The target is the SMc04008-like domain-containing protein from Alphaproteobacteria.

Target sequence: MTPEIDDKTAAAAFRRLIKHLQHRTDAQNVDLMGLAGFCRNCLGDWVSEASSGTLDREAARHAVYGMPYAEFKARYQQPATAEQLARMDASVAKNRHREELLDEALDESFPASDPPSMTEPGSKD

Starting nanobody, numbered sequentially along the chain: QVQLQESGGGLVQAGGSLRLSCAASGNIASFAGMGWYRQAPGKERELVASIRSSGSTNYADSVKGRFTISRDNAKNTVYLQMNSLKPEDTAVYYCAAADYNGFKDLEPPDEDDTYWGQGTQVTVSS

Predicted starting complex, target first:
Amino acid sequence: MTPEIDDKTAAAAFRRLIKHLQHRTDAQNVDLMGLAGFCRNCLGDWVSEASSGTLDREAARHAVYGMPYAEFKARYQQPATAEQLARMDASVAKNRHREELLDEALDESFPASDPPSMTEPGSKD
Amino acid sequence: QVQLQESGGGLVQAGGSLRLSCAASGNIASFAGMGWYRQAPGKERELVASIRSSGSTNYADSVKGRFTISRDNAKNTVYLQMNSLKPEDTAVYYCAAADYNGFKDLEPPDEDDTYWGQGTQVTVSS
Repeated sequence: MTPEIDDKTAAAAFRRLIKHLQHRTDAQNVDLMGLAGFCRNCLGDWVSEASSGTLDREAARHAVYGMPYAEFKARYQQPATAEQLARMDASVAKNRHREELLDEALDESFPASDPPSMTEPGSKD
Repeated sequence: QVQLQESGGGLVQAGGSLRLSCAASGNIASFAGMGWYRQAPGKERELVASIRSSGSTNYADSVKGRFTISRDNAKNTVYLQMNSLKPEDTAVYYCAAADYNGFKDLEPPDEDDTYWGQGTQVTVSS
């Protein structure tokens, strides 16, 4: 059983997370993408979605970056290397592959003998 | 600051060929992807072809087998070879480059992280 995190605790932890990322201006979004399949822009999108659009994309990004997004890019973003881009592409492909497997399981009707099950992802285009 | 400049457009008869070029002021090897879009009058801009940093390509169904995207990192240039042109290929063709932020690629473009050229007209006469 996974312990429950209440909203106040989750919000405080999230604010700590974005402050940490704001401090770590050396951590390139391409590296975050390559490692974990998300970056600061993803966090901004999630903030905007959670607000039901009351924070538009620019406002949500501003909150996550601690400054306007264009300013952060100009000051801290570095050109990506071929290795960073390759790792990012592989990481993003894992995100899409997982979603495709989930969609296929949901779309397929299994005979009444078993409920639908989720298959561990394999390599799939 | 990245600037993209298309060239190679023009008027051509159906069945003919053109090669579009897109010269970049920035290092194209550092982009997640580059590609070509087109927009005909009264229509939405649509992806024609894209090439990722890995070399992986993607084509619109309407151009598969006729168009080839390629890039030359040493010349900082991306190309679109267009063969067997049809009147329905008539459009303004735009070069695009995608930064690596987020989960985005060139389809659909993220306006904040996509750089666009000025466009080059391609007209295919019957």

All structures and outcomes here are computed rather than measured, and may not reflect real binding.

## Round 1: Asp112

The binder's CDR3 residue Asp112 forms salt bridges with target Arg57 and Arg61 and a backbone hydrogen bond to Lys73. Is mutating aspartate 112 to asparagine a predicted gain or loss for binding?

A loss, so the starting design remains the reference. Asn112 only grazes Arg61 and Lys73. Its shape is similar, which suggests that the arginines need the negative charge.

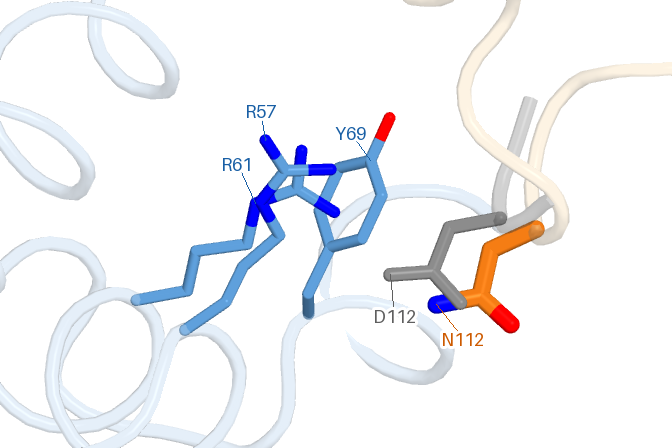
Aspartate 112 to asparagine, with the old side chain gray, the new one orange, and target Arg57, Arg61 and Tyr69 blue. Throughout, dashed lines are the polar contacts of just the one model drawn; the text follows the consensus of the predictions, so the two can differ.

## Round 2: Arg52 and Gly102

Binder Arg52, in CDR2, pairs with target Asp89, while binder Gly102 brushes Cys39 and Asn41. Would a variant with arginine 52 to tyrosine and glycine 102 to lysine be expected to beat the reference?

Probably not; it falls far short, with no reliable placement on the target. Losing the charge pair or crowding the glycine's position could be responsible.

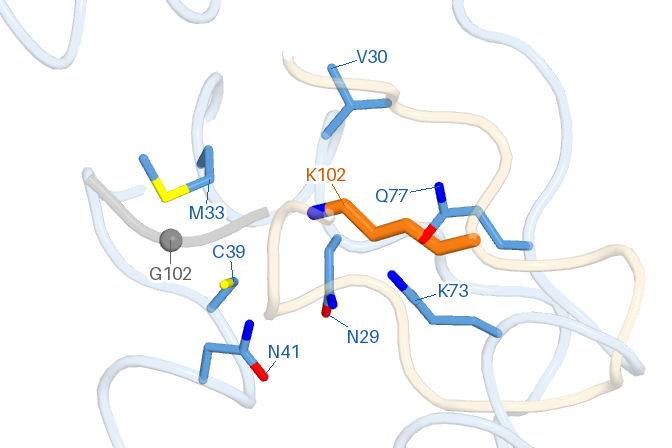
Glycine 102 to lysine, overlaid on the earlier pose near target Met33, Cys39 and Asn41.

## Round 3: Phe31 and Phe103

Binder Phe31, in CDR1, skims target Leu85, and binder Phe103 rests against Met33 and Cys42. Do phenylalanine 31 to leucine and phenylalanine 103 to serine strengthen, weaken or preserve predicted binding?

They roughly preserve it and are not kept. Ser103 makes no lasting contact and Leu31 still skims Leu85, but binder Ala29 now meets target Pro79 and hydrogen-bonds to Ala80, backbone to backbone. A gain and a loss may be cancelling.

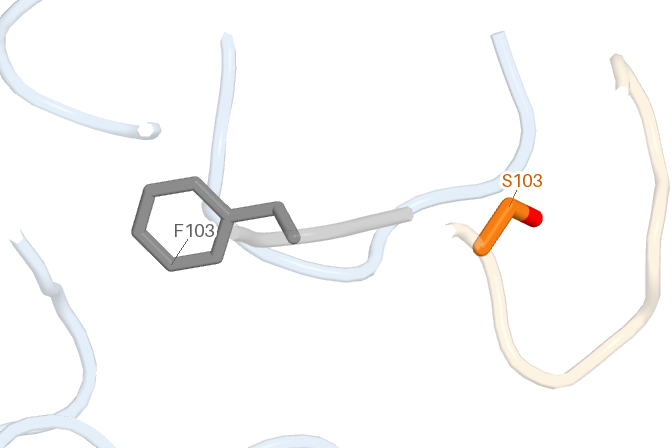
Phenylalanine 103 to serine, with the old binder overlaid on the new pose and no target residue close enough to draw.

## Round 4: Ala29

Binder Ala29 lightly touches target Leu85. Does alanine 29 to serine enhance modelled binding?

No, it is essentially unaltered, and alanine stays. Ser29 lies against target Pro79, and binder Ser54 gains a hydrogen bond to Asp89. Either small side chain seems acceptable here.

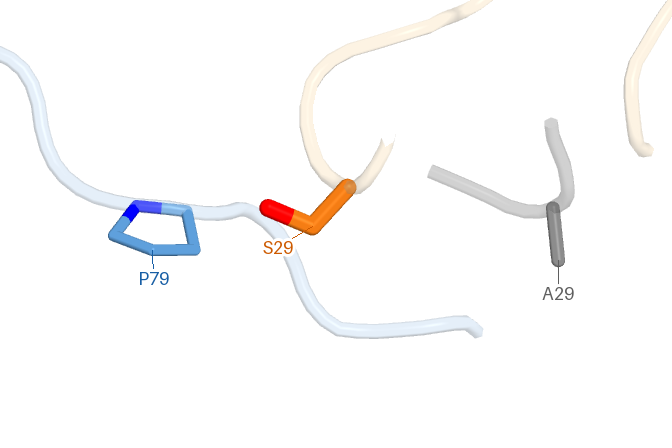
Alanine 29 to serine beside target Pro79, with the old binder overlaid on the new pose.

## Round 5: Arg52 and Asp99

Binder Arg52 has its salt bridge to target Asp89, and binder Asp99 hydrogen-bonds to Gln77. What is the expected outcome of arginine 52 to asparagine with aspartate 99 to glutamate?

Binding is likely impaired, and the pose becomes uncertain. Both variants lacking Arg52 do worse, hinting that its charge matters, though the longer Glu99 may also fit poorly.

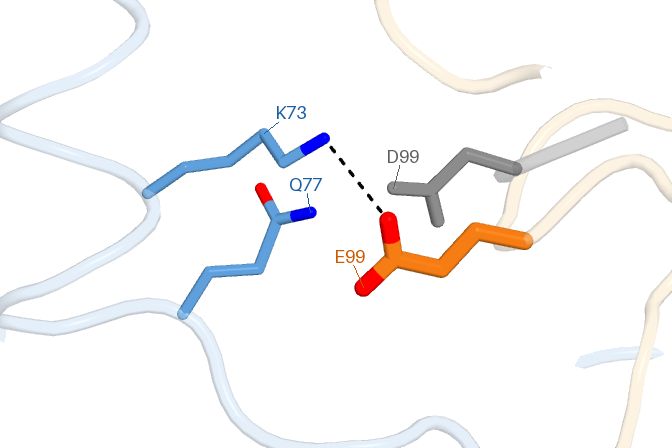
Aspartate 99 to glutamate near target Lys73 and Gln77.

## Round 6: Ser30 and Gly102

Binder Ser30 sits against target Pro79, and binder Gly102 lies lightly on Cys39 and Asn41. Are serine 30 to glycine and glycine 102 to arginine a predicted gain or loss?

A loss. The pose shifts, Gly30 only brushes Leu85, and Arg102 finds no steady partner. Long, positive residues may not suit position 102, but neither one has been tested alone.

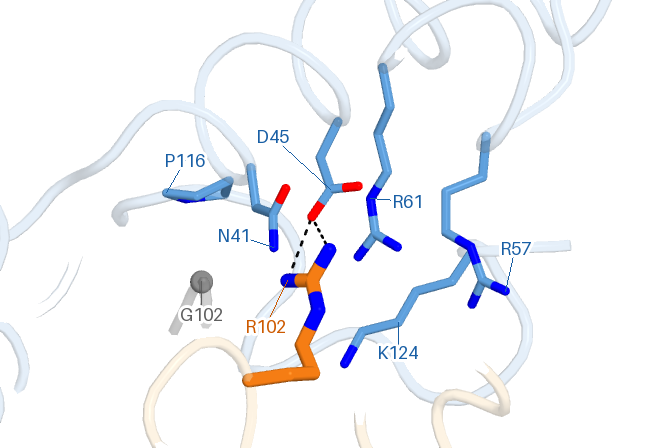
Glycine 102 to arginine near target Asn41, Asp45, Arg57 and Arg61, with the old binder overlaid on the new pose.

## Round 7: Asp110 and Asp112

Binder Asp110 and Asp112 both form salt bridges with target Arg57 and Arg61. Would aspartate 110 to alanine plus aspartate 112 to asparagine be expected to outdo the reference?

Probably not; the variant falls far short and has no dependable pose. The drop exceeds that from Asn112 alone, suggesting that both acids help hold this positive patch.

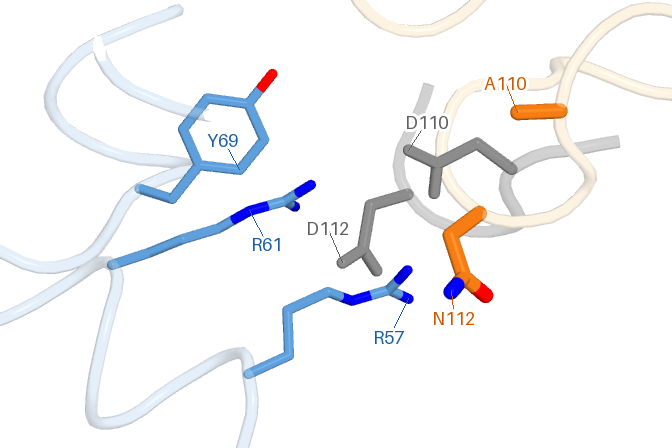
Aspartate 110 to alanine and aspartate 112 to asparagine, overlaid on the earlier pose by target Arg57, Arg61 and Tyr69.

## Round 8: Phe103 and Lys104

Binder Phe103 contacts target Met33 and Cys42, while binder Lys104 sits near the similarly charged Arg57. Do phenylalanine 103 to histidine and lysine 104 to glycine strengthen, weaken or preserve binding?

They strengthen it, by this estimate, and the variant becomes the reference. His103 nestles against Met33 and Cys39, Gly104 grazes Met88, and the backbone of binder Asn101 gains a hydrogen bond to Asn41. Relief of charge repulsion is a plausible cause, but neither mutation can claim the credit alone.

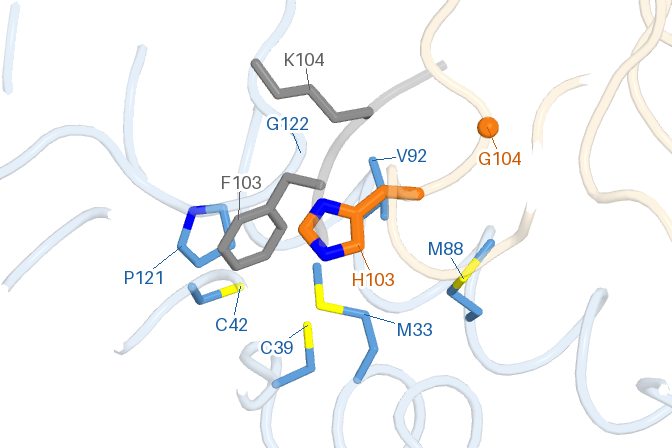
Phenylalanine 103 to histidine and lysine 104 to glycine, near target Met33, Cys39, Cys42 and Met88.

## Round 9: Tyr100 and Asp113

Binder Tyr100 lies among target Asn29, Val30, Gln77, Ala80 and Met88, hydrogen-bonding to Gln28 and the Gln78 backbone. Binder Asp113 hydrogen-bonds to Tyr69 and pairs with Lys73. Do tyrosine 100 to aspartate and aspartate 113 to threonine enhance predicted binding?

No, they diminish it. Asp100 bonds to Gln77 but loses the tyrosine's hydrogen bonds, and Thr113 only skims Asn41 and Tyr69. A charge in a partly nonpolar pocket and the broken Lys73 pairing could both cost.

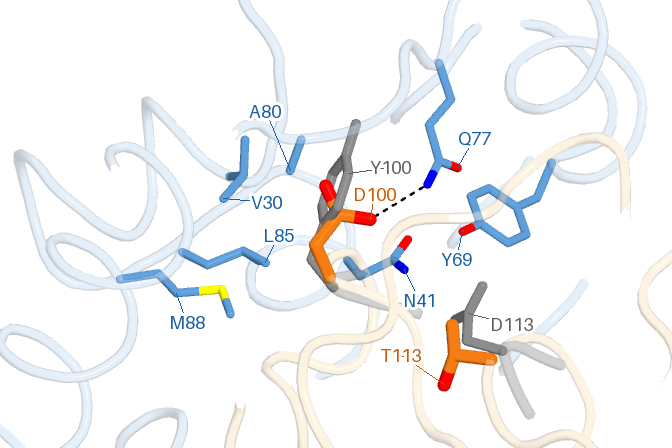
Tyrosine 100 to aspartate and aspartate 113 to threonine, with target Val30, Asn41, Tyr69, Gln77 and Met88.

## Round 10: Phe31 and His103

Binder Phe31 just reaches target Leu85, and binder His103 rests on Met33 and Cys39. How are phenylalanine 31 to tyrosine and histidine 103 to valine expected to fare?

Likely on a par with the reference, which stays. Tyr31 touches Leu85 just as lightly, Val103 grazes Met33 and Val92, and binder Tyr115 gains a hydrogen bond to Lys73. A ring at position 103 appears dispensable.

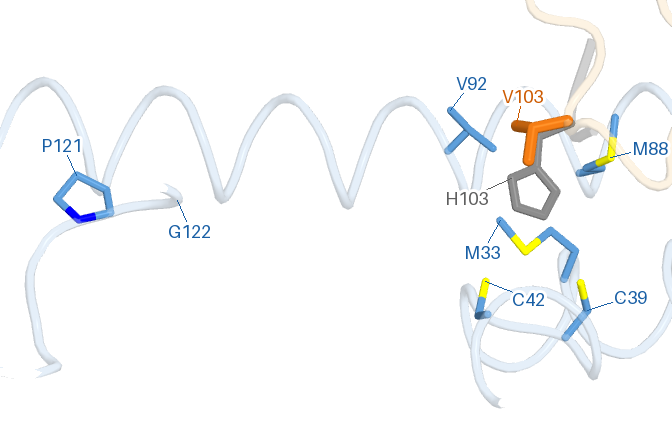
Histidine 103 to valine near target Met33, Cys39 and Val92.

## Round 11: Phe31

Binder Phe31 still makes only glancing contact with target Leu85. Is phenylalanine 31 to leucine, on its own, a predicted gain or loss?

A gain, and this becomes the reference. Leu31 is no more engaged, but binder Ala29 again meets Pro79 and the Ala80 backbone, as in round 3. The benefit seems indirect, with the smaller side chain perhaps letting CDR1 settle against this target loop.

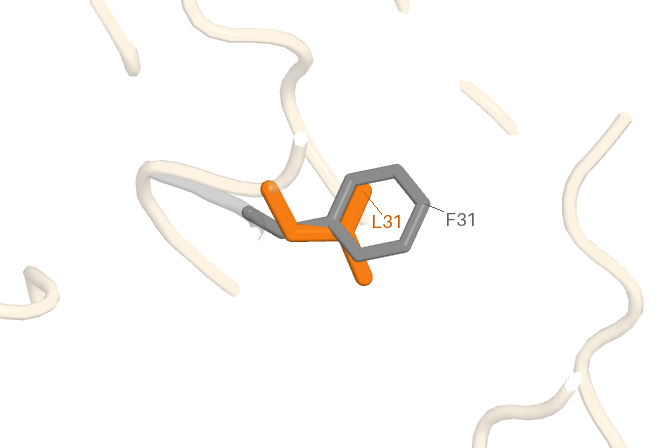
Phenylalanine 31 to leucine, with no target residue close enough to draw.

## Round 12: Tyr100

Binder Tyr100 contacts target Val30, Gln77, Ala80, Leu85 and Met88 and hydrogen-bonds to Gln28 and the Gln78 backbone. Would tyrosine 100 to valine be expected to beat the reference?

Probably not; it falls short. Val100 keeps only Val30 and Met88. It is presumably too short to fill the pocket, and it has no polar group for the hydrogen bonds.

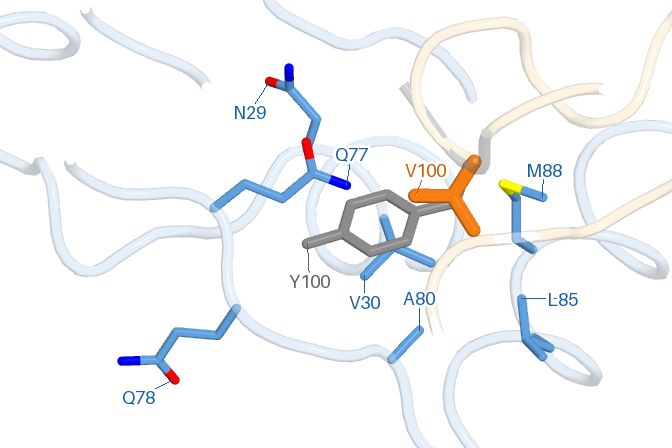
Tyrosine 100 to valine among target Val30, Gln77, Ala80, Leu85 and Met88.

## Round 13: Ser30 and Pro108

Binder Ser30 now brushes target Gln77, and binder Pro108 has no regular partner. Do serine 30 to asparagine and proline 108 to glutamate strengthen, weaken or preserve binding?

They strengthen it, by this estimate, and both enter the reference. Asn30 skims the target loop from Gln77 to Ala80, and Glu108 grazes Ser123 and Asp125. Such faint contacts do not explain the gain or show which mutation supplies it.

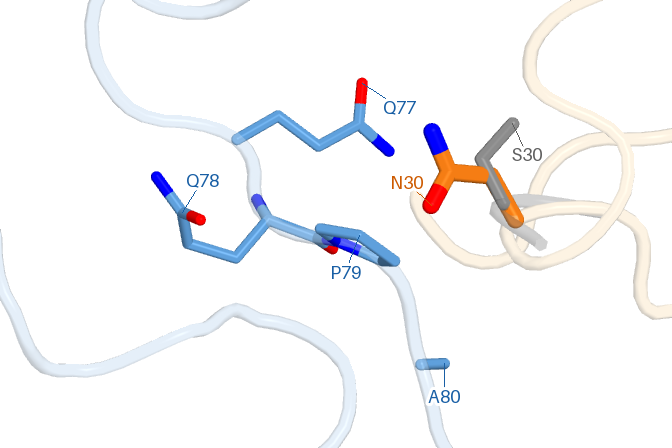
Serine 30 to asparagine beside target Gln77, Gln78, Pro79 and Ala80.

## Round 14: Asn30

Binder Asn30 lies loosely along target Gln77 to Ala80. Does asparagine 30 to phenylalanine enhance modelled binding?

No, it is about the same, and asparagine stays. Phe30 presses more closely on Gln77, Gln78 and Pro79, so extra contact here apparently brings no net benefit.

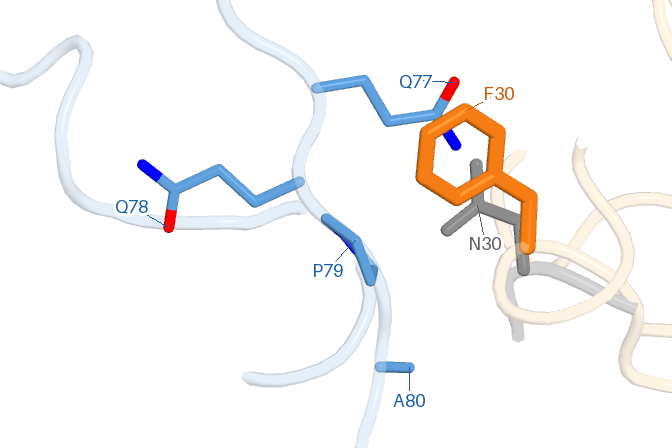
Asparagine 30 to phenylalanine along target Gln77 to Ala80.

## Round 15: Asp113

Binder Asp113 rests against target Tyr69, hydrogen-bonds to it and to Asn41, and forms a salt bridge with Lys73. What outcome is expected for aspartate 113 to methionine?

Binding is likely much impaired, with no trustworthy pose. Methionine cannot replace those polar interactions. Together with the threonine variant, this suggests that the site needs a negative charge.

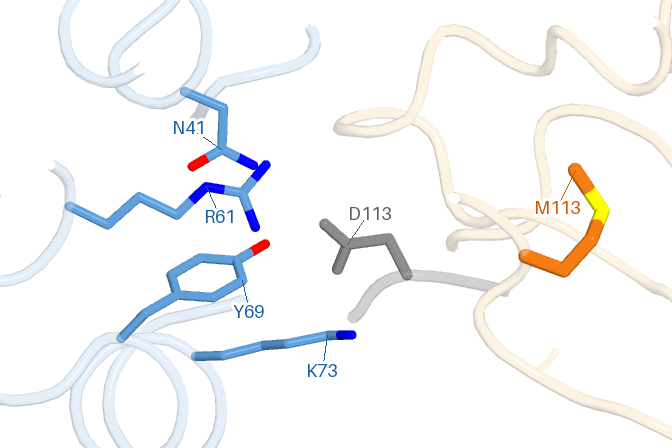
Aspartate 113 to methionine, overlaid on the earlier pose near target Asn41, Arg61, Tyr69 and Lys73.

## Round 16: Tyr100 and Tyr115

Binder Tyr100 occupies its pocket, bonded to target Gln28 and the Gln78 backbone, while binder Tyr115 grazes Lys73. Are tyrosine 100 to tryptophan and tyrosine 115 to histidine a predicted gain or loss?

A large loss. Trp100 touches the same pocket walls without those hydrogen bonds, His115 loses steady contact, and binder Ser53 lets go of Leu85 and Asp89. Filling the pocket seems insufficient, though His115 may share the blame.

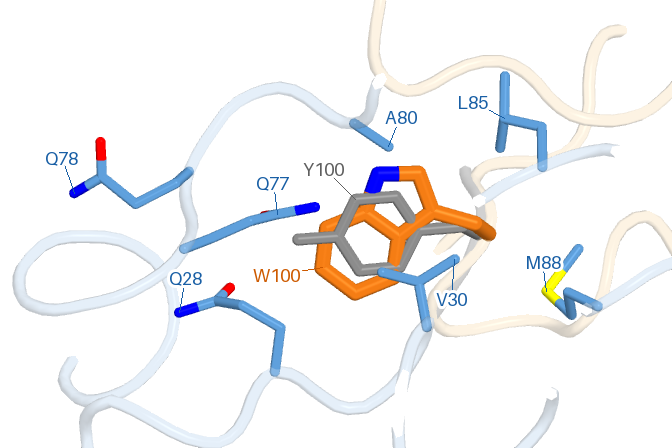
Tyrosine 100 to tryptophan among target Gln28, Val30, Gln78, Leu85 and Met88.

## Round 17: Tyr100

Binder Tyr100 offers a ring to the target's pocket and hydrogen bonds to Gln28 and the Gln78 backbone. Would tyrosine 100 to phenylalanine be expected to beat the reference?

Probably not; it falls far short. Phe100 keeps the ring contacts but loses the hydrogen bonds, and binder Asn101 loses its bond to Tyr69. Only the hydroxyl is removed, so that group appears crucial. The contacts do not explain why valine cost less against an earlier reference.

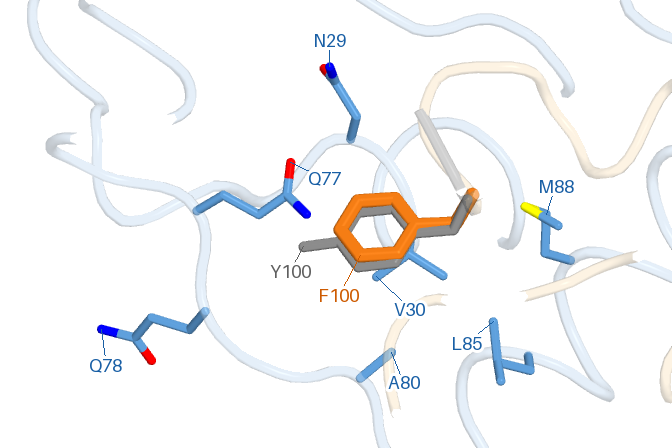
Tyrosine 100 to phenylalanine among target Asn29, Val30, Gln77, Gln78 and Met88.

## Round 18: Tyr100 and Asp110

Binder Tyr100 spans the pocket between target Gln28 and Met88, and binder Asp110 pairs with Arg57 and Arg61. Do tyrosine 100 to glutamine and aspartate 110 to serine strengthen, weaken or preserve binding?

They weaken it greatly, by this estimate. Gln100 keeps the Gln78 backbone bond but loses Gln28 and much of the packing. Ser110 reaches the arginines with hydrogen bonds in place of salt bridges. Either mutation could be responsible.

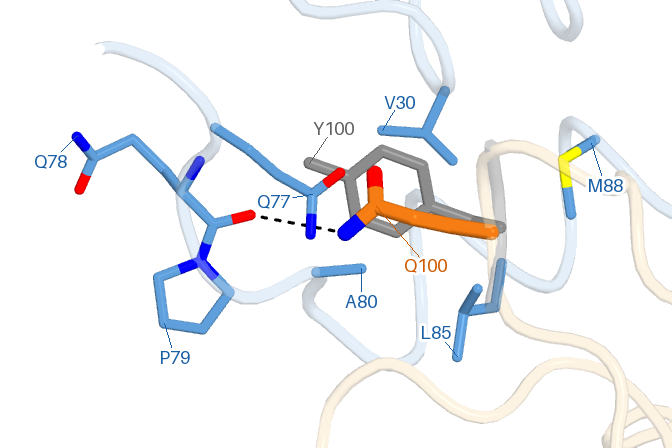
Tyrosine 100 to glutamine near target Val30, Gln77, Gln78 and Met88.

## What the predictions favor

The best design comes from round 13 and carries Asn30, Leu31, His103, Gly104 and Glu108. Its predicted binding is far better than the start's, and its interface is modelled with confidence.

Final sequence: QVQLQESGGGLVQAGGSLRLSCAASGNIANLAGMGWYRQAPGKERELVASIRSSGSTNYADSVKGRFTISRDNAKNTVYLQMNSLKPEDTAVYYCAAADYNGHGDLEEPDEDDTYWGQGTQVTVSS

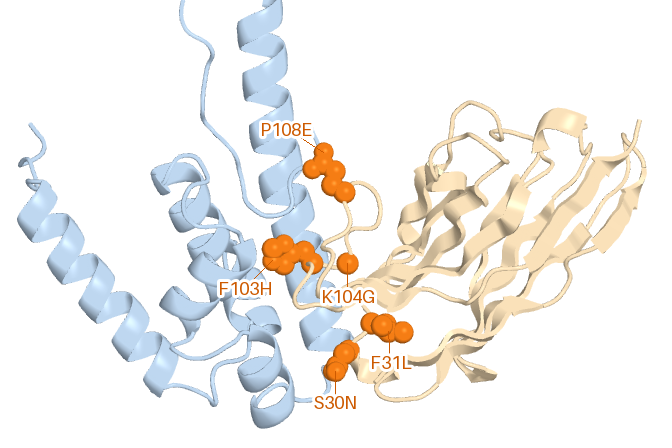
The final complex, with the target pale blue, the binder pale orange and the side chains that differ from the start as orange spheres.

The predictions favor tyrosine at binder position 100, with its ring among target Val30, Ala80, Leu85 and Met88 and hydrogen bonds to Gln28 and the Gln78 backbone. They also favor aspartates at binder positions 110, 112 and 113, facing target Arg57, Arg61 and Lys73. In support, binder Asp99 bonds to target Gln77, binder Asn101 to Asn29, Asn41 and Tyr69, and binder Arg52, Ser53 and Ser54 to Asp89.

Leucine is preferred to phenylalanine at binder position 31, while positions 29, 30 and 103 allow some variety. The predictions argue against replacing Tyr100, even with another aromatic residue, or neutralizing the acidic cluster. More tentatively, they discourage losing Arg52 or placing long, positive side chains at binder positions 102 and 104.